Substitutions in a nanobody against an archaeal DUF302 domain-containing protein

The target, a DUF302 domain-containing protein from Archaea: MVNVNSFLVDWTIRFLENKDAIRKEIVNIEKNVSGFDFAVHYMDKVKYFIIVSILVDRLFNEIKNEDYIGFITLNNLANIRFTVSNWKRLIGFKSLNIFFVNPFSSLNKVWTINPYTHDKICDKTSLELGLKSIAQMVESIGMEELNNKIKLLKEESVL

The starting nanobody, numbered sequentially along its chain: EVQLQASGGGLVQAGGSLRLSCAASGRTDSSFNMAWFRQAPGKEREFVTAIIPSLGKASYTDSVKGRFTISRDNAKNTVYLEMNSLKPEDTAVYYCATLLDPDIFNVFDEKEYAYWGQGTQVTVSS

In silico complex, binder last:
Amino acid sequence: MVNVNSFLVDWTIRFLENKDAIRKEIVNIEKNVSGFDFAVHYMDKVKYFIIVSILVDRLFNEIKNEDYIGFITLNNLANIRFTVSNWKRLIGFKSLNIFFVNPFSSLNKVWTINPYTHDKICDKTSLELGLKSIAQMVESIGMEELNNKIKLLKEESVL
Amino acid sequence: EVQLQASGGGLVQAGGSLRLSCAASGRTDSSFNMAWFRQAPGKEREFVTAIIPSLGKASYTDSVKGRFTISRDNAKNTVYLEMNSLKPEDTAVYYCATLLDPDIFNVFDEKEYAYWGQGTQVTVSS
Repeated sequence: MVNVNSFLVDWTIRFLENKDAIRKEIVNIEKNVSGFDFAVHYMDKVKYFIIVSILVDRLFNEIKNEDYIGFITLNNLANIRFTVSNWKRLIGFKSLNIFFVNPFSSLNKVWTINPYTHDKICDKTSLELGLKSIAQMVESIGMEELNNKIKLLKEESVL
Repeated sequence: EVQLQASGGGLVQAGGSLRLSCAASGRTDSSFNMAWFRQAPGKEREFVTAIIPSLGKASYTDSVKGRFTISRDNAKNTVYLEMNSLKPEDTAVYYCATLLDPDIFNVFDEKEYAYWGQGTQVTVSS
């Protein structure tokens, strides 16, 4: 049986390490930290990450305003609509980023938003259209398709 | 390490223009994020502008919006700040900075920026 959460944790860690290949600012990455899936340690701060393939309202009970938080979610319309519907709450978390991912995209694989920053620089009257436009840089994916593609990937590596 | 070299400051009369440059060297990549902060005498350092590549946009503090323009030359690893219609209240030391993590967290937060230039003085006389 395939564990989507474990796959996304490992995939996201590799993604972050690859982006850090030149600057080498990451000191350490620690899995399963205080209710988060992993933490990325820098010299002067820690960023905490939660894999949330489907965004849900309960997430707001797990985080503090002063923390550096990353939500790792799937790039699809349902998660974008959740983000729009909860925008007022999201902008209250100044250091919260949402990573919309598709590890199997033939285009870009990730796009990221900090709702606090976005709200201050972008026109609010077309928020949903703006987010949908950015999201087109990454192919859409849902849980079922993700699960199936992870299965195929593991079967292929055995062959 | 990244080293940032800010230049282009000087003395200019109100209504005038200046162009600041910030050249990055050392451990750089082609997609670096850069911001400008400024500190007036006796005041806290404040955010002026940043380029946010993931949004394809720049952000500006309200007091400079429409007058300042940030731009980037990736081939030269250099960021520019075009300052027009300068006012005496724009007088400050201008610092360029680069993000610790290229992903956007809070671009207005000084703690997001790992490397800072030495600053360049801008003085606007009335």

Every structure and every effect on binding reported here was computed, not measured.

The first round changed the nanobody's F to I at position 32 and D to Q at position 109, and the target was predicted to be engaged worse than by the starting design, which remained the template. F32 in CDR1 had only grazed target R23, while D109 in CDR3 had hydrogen-bonded to target Y68. Glutamine offered a longer, uncharged partner for that tyrosine, but the variant could not be placed reliably.

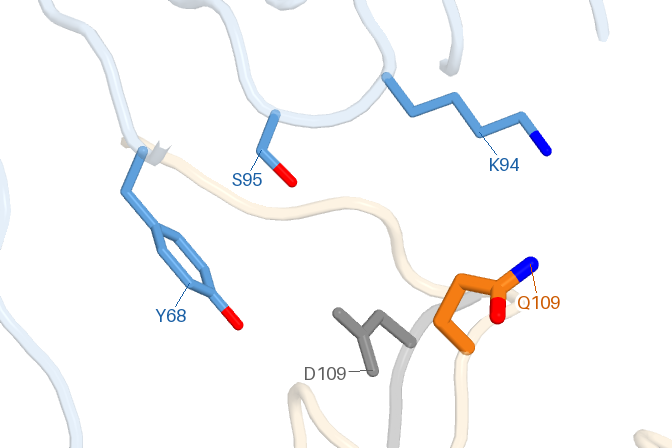
D to Q at position 109 near target Y68, K94 and S95, with the old side chain gray, the new one orange and target residues blue. Each close-up shows one of several predicted models, with close polar atoms joined by dashes; a bond that most other predictions lack is treated as absent in the text.

Round two substituted I to S at position 104 and F to D at position 108, and computed affinity declined. I104 had rested on target T117, and F108 on target Y116, T117 and K120. No dependable complex emerged, perhaps because small polar side chains could not cover that helical surface.

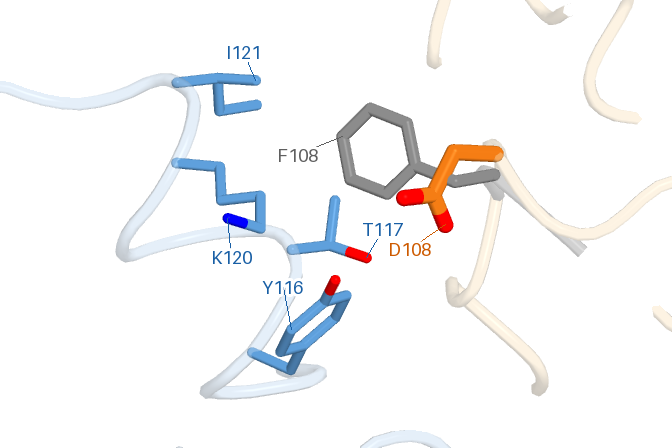
F to D at position 108, overlaid on the template's pose, with target Y116, T117, K120 and I121.

For R to K at position 27 with D to F at position 109, the predicted binding outlook was negative. R27 had lain against target I22 and R23. Lysine kept its charge, whereas phenylalanine could not repeat D109's hydrogen bond to target Y68. The new contacts were uncertain.

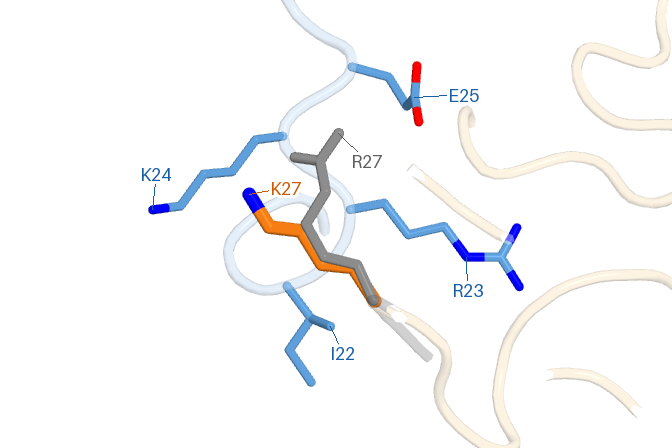
R to K at position 27, overlaid on the template's pose, with target I22, R23, K24 and E25.

L to V at position 55 with D to Y at position 101 appeared to impair modelled binding. L55 had touched target I121, and D101 had made a hydrogen bond to target Y42 and a salt bridge to target K47. Losing that acid was a plausible cost, although no trustworthy pose was available to check.

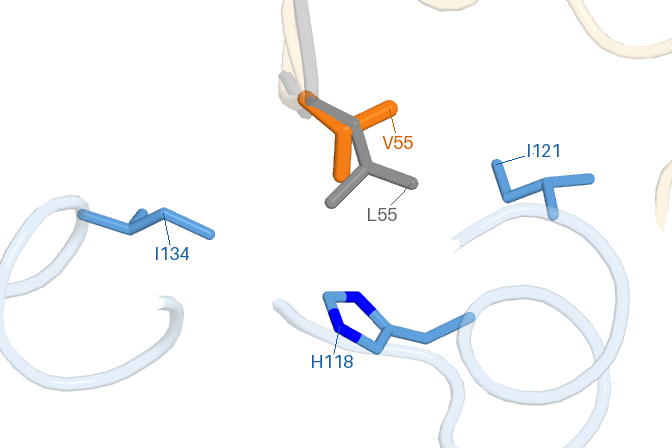
L to V at position 55, overlaid on the template's pose, with target H118, I121 and I134.

With I to F at position 52 and E to T at position 112, predicted engagement was worse than the template's. I52 had been marginal to the interface, but E112 had formed salt bridges with target K45 and K47, which a neutral threonine could not supply. The variant's placement was unresolved.

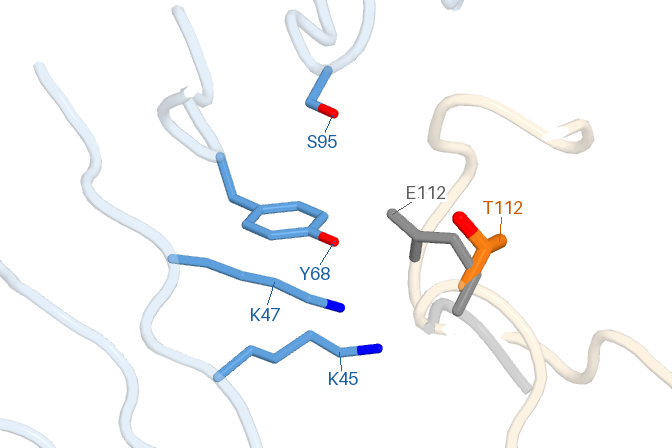
E to T at position 112, with target K45, K47, Y68 and S95.

Round six substituted L to D at position 99 and A to N at position 114, and computed affinity improved greatly. Position 99 kept its backbone hydrogen bond to target R23, and N114 brushed target K45, where alanine had made no steady contact. Elsewhere, binder V2 settled against target R23 and binder R27 gained a backbone hydrogen bond to it, though R27 also approached the like-charged target K24. The benefit may therefore have been partly indirect. This variant became the template.

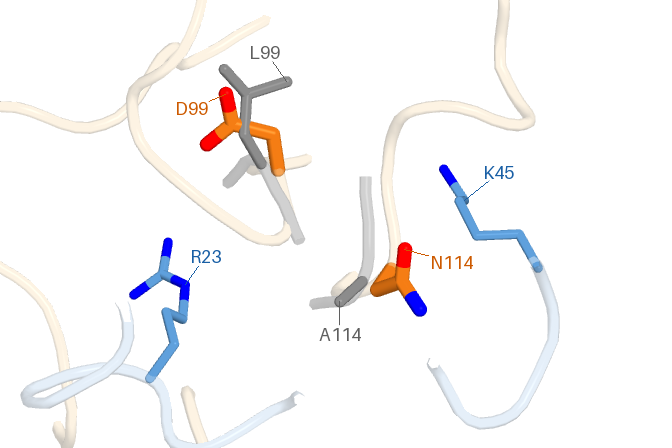
L to D at position 99 and A to N at position 114, with target R23 and K45.

For D to L at position 99 with L to A at position 100, the predicted outlook was unfavorable. The backbone bond at position 99 survived. L100 had spanned target E25, Y42 and K45, but alanine reached only E25. Binder N114 gained a hydrogen bond to target K45, while binder F32 and T98 lost contact with target I22 and R23, respectively. Either substitution could have been responsible.

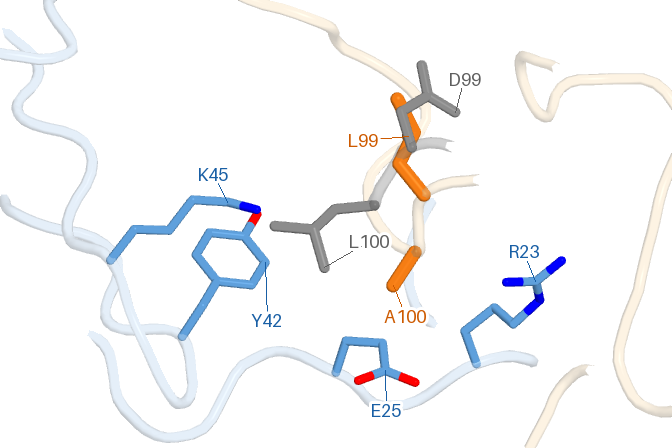
L to A at position 100 and D to L at position 99, with target R23, E25, Y42 and K45.

K to W at position 111 with N to Q at position 114 appeared to impair modelled binding severely. Both original residues had sat by target K45, K111 making a backbone hydrogen bond to it. Bulkier side chains may have disturbed this end of CDR3, but there was no reliable structure to show it.

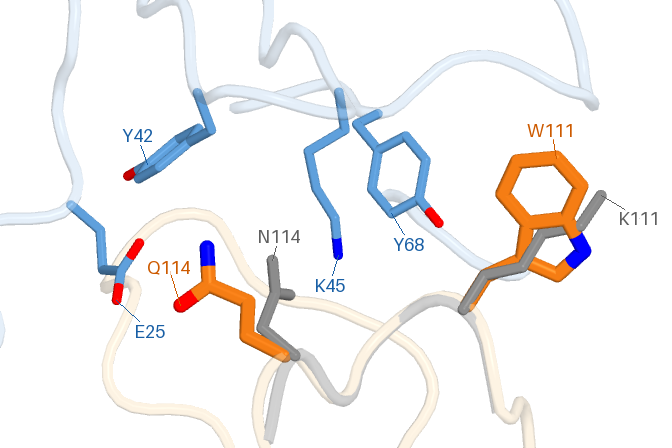
K to W at position 111 and N to Q at position 114, overlaid on the template's pose, with target E25, Y42, K45 and Y68.

With F to L at position 105 and E to M at position 112, the target was predicted to be engaged far worse. F105 had leaned on target K47 and made a backbone hydrogen bond to target T117; leucine only skimmed target N97, N114 and T117. Methionine stayed against target Y68 but lost glutamate's hydrogen bond to it. Binder D101 also lost its bond to target Y42, suggesting a weakened polar network despite a new bond from binder N114 to target K45.

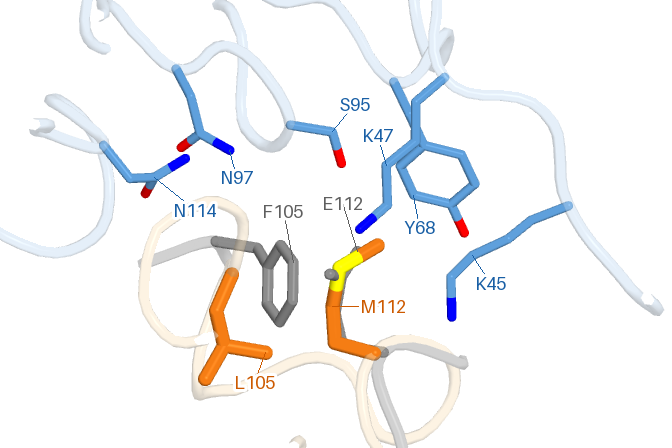
F to L at position 105 and E to M at position 112, with target K45, K47, Y68, S95, N97 and N114.

Round ten substituted L to D at position 100 and F to G at position 105, and computed affinity improved. Aspartate retained contact with target E25 and Y42 and added salt bridges to target K45 and K47. Glycine kept the backbone bond to target T117 without a ring, and binder I104 gained contact with target I113. Charge pairing and a more pliable loop may both have helped. This variant became the template.

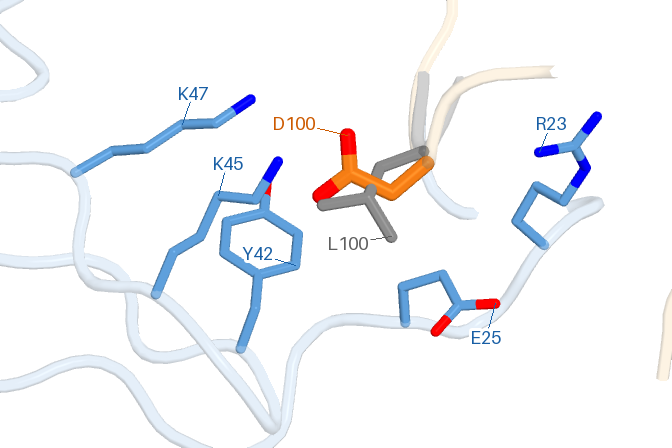
L to D at position 100, with target R23, E25, Y42, K45 and K47.

For S to I at position 59 with I to L at position 104, the predicted outlook was strongly negative. In CDR2, I59 added target K120 to serine's contact with target I121. However, I104 had fitted against target I113, N114 and T117, and leucine merely grazed N114. Contacts with target I22 and C122 also disappeared. Since isoleucine and leucine differ only in branching, shape may have mattered here beyond hydrophobicity.

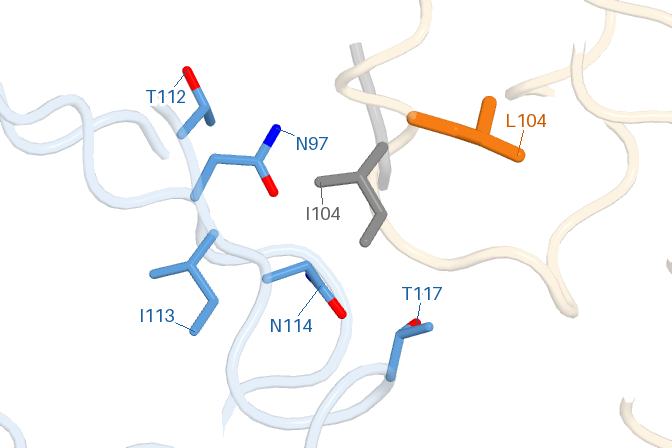
I to L at position 104, with target N97, T112, I113, N114 and T117.

R to D at position 27 with A to K at position 58 appeared to weaken modelled binding. Neither new residue held a steady contact. Aspartate removed the like-charge pairing with target K24, but gave up arginine's hold on target I22 and R23. Binder V2, T28 and D29 also let go of that loop, which apparently outweighed a new salt bridge from binder D100 to target R23.

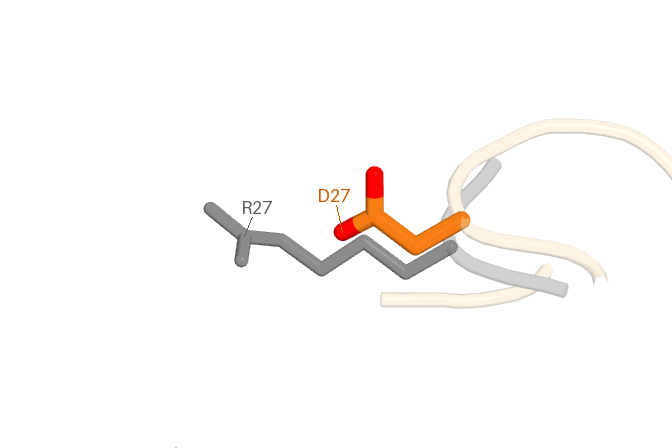
R to D at position 27, with the template overlaid on the new pose and no target residue near enough to draw.

With D to E at position 29 and F to P at position 108, predicted engagement was far worse. D29 had touched target I22, and F108 had covered target Y116, T117, K120 and I121. Proline lacked that broad aromatic face and may also have bent CDR3, although the binding geometry remained unsettled.

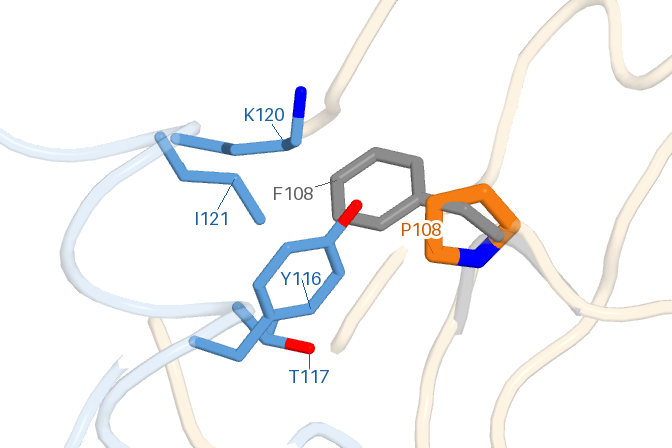
F to P at position 108, overlaid on the template's pose, with target Y116, T117, K120 and I121.

Round fourteen substituted R to M at position 27 and D to K at position 103, and computed affinity fell sharply. D103 had formed a salt bridge with target K19 and touched target F99, so reversing its charge probably introduced repulsion. Methionine may also have loosened R27's former hold on target R23. No credible pose separated these possibilities.

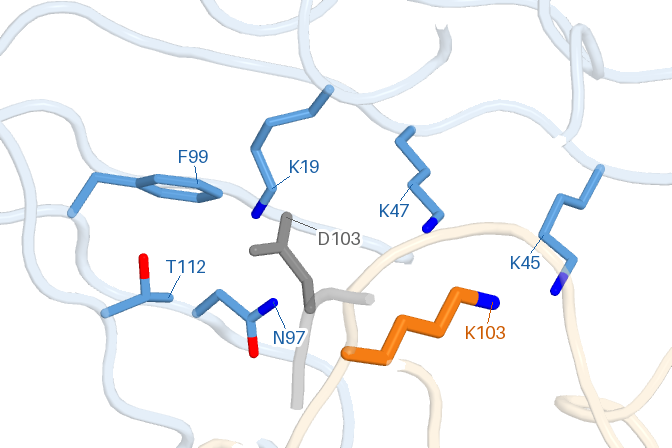
D to K at position 103, overlaid on the template's pose, with target K19, K45, K47, N97, F99 and T112.

For D to K at position 99 with D to A at position 100, the predicted outlook was positive. K99 kept the backbone bond to target R23 but sat near the like-charged target K45, and A100 touched only target E25, giving up aspartate's salt bridges. These local contacts did not explain the gain. Neighbors may have compensated: binder D101 picked up a salt bridge to target K45, and binder G105 a backbone hydrogen bond to target N97. Alanine at position 100 had accompanied a decline in round seven, so context apparently mattered. This variant became the template.

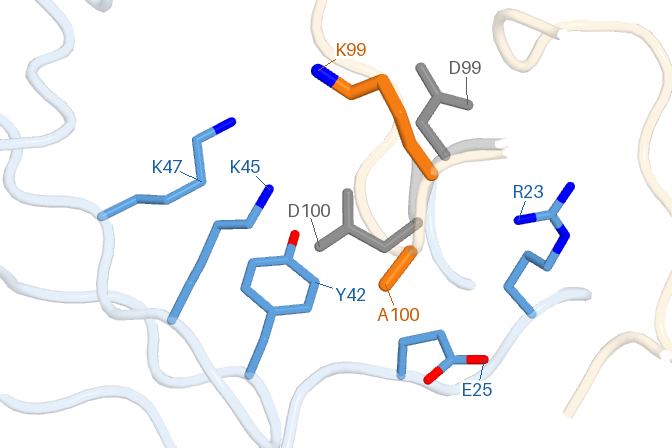
D to A at position 100 and D to K at position 99, with target R23, E25, Y42, K45 and K47.

D to S at position 103 with V to I at position 107 appeared to impair modelled binding greatly. In this template D103 had paired with target K47, and V107 had met target T117 through both packing and a backbone hydrogen bond. Serine removed the charge and isoleucine may have crowded the site, but the variant could not be positioned with confidence.

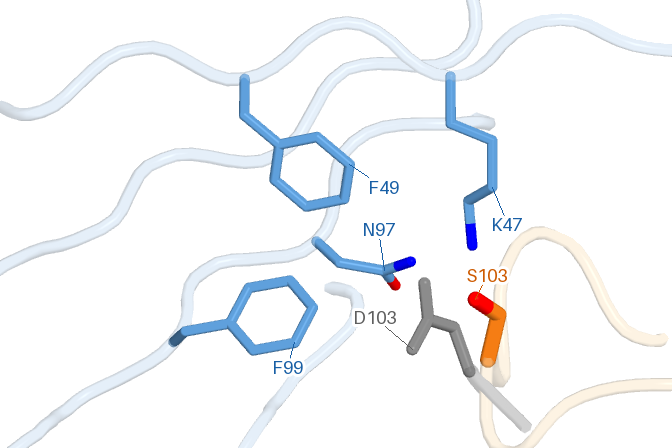
D to S at position 103, overlaid on the template's pose, with target K47, F49, N97 and F99.

With D to L at position 29 and N to D at position 106, the target was predicted to be engaged far worse. Position 29 remained peripheral, and D106 lay against target K94 and Y116 just as asparagine had, so neither site explained the drop. Binder V2's contact and binder R27's backbone bond with target R23 were lost, hinting at an indirect effect.

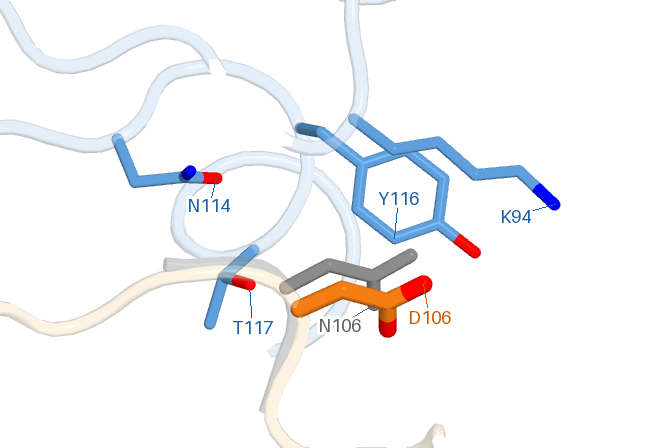
N to D at position 106, with target K94, N114, Y116 and T117.

The best design came from round fifteen and was predicted to bind far better than the start. Its net substitutions, all in CDR3, were L to K at position 99, L to A at position 100, F to G at position 105 and A to N at position 114.

Its sequence: EVQLQASGGGLVQAGGSLRLSCAASGRTDSSFNMAWFRQAPGKEREFVTAIIPSLGKASYTDSVKGRFTISRDNAKNTVYLEMNSLKPEDTAVYYCATKADPDIGNVFDEKEYNYWGQGTQVTVSS

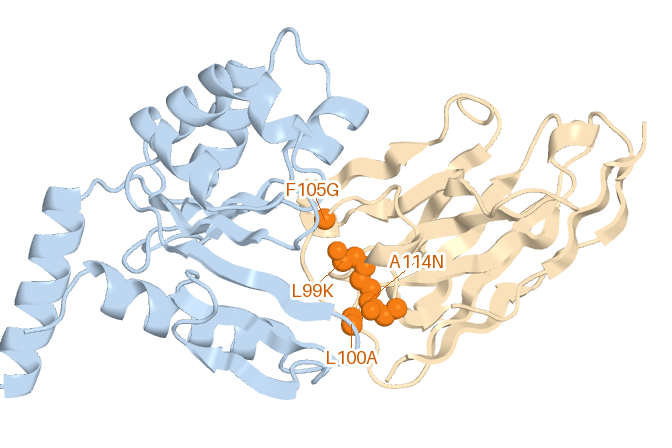
The final complex, with the target pale blue, the binder pale orange and side chains that differ from the start as orange spheres.

The predictions favored a binder whose CDR3 carried most of the interface, although the paired substitutions left each residue's role an inference. Acidic side chains at binder positions 101, 103 and 112 suited target K45 and K47, and every variant that replaced one fared worse. Isoleucine at 104, valine at 107 and phenylalanine at 108 suited the surface around target T117. Arginine at 27, supported by binder V2, held the target loop around R23.

Binder positions 99 and 105 hydrogen-bonded through their backbones, and position 100 accepted varied side chains; the favored combination was K99, A100 and G105. Asparagine at binder position 114 offered a hydrogen bond to target D44. The predictions argued against neutralizing or reversing the acids at 101, 103 and 112, reshaping the hydrophobic residues at 104, 107 and 108, adding bulk at 111 and 114 together, or loosening the hold on target R23.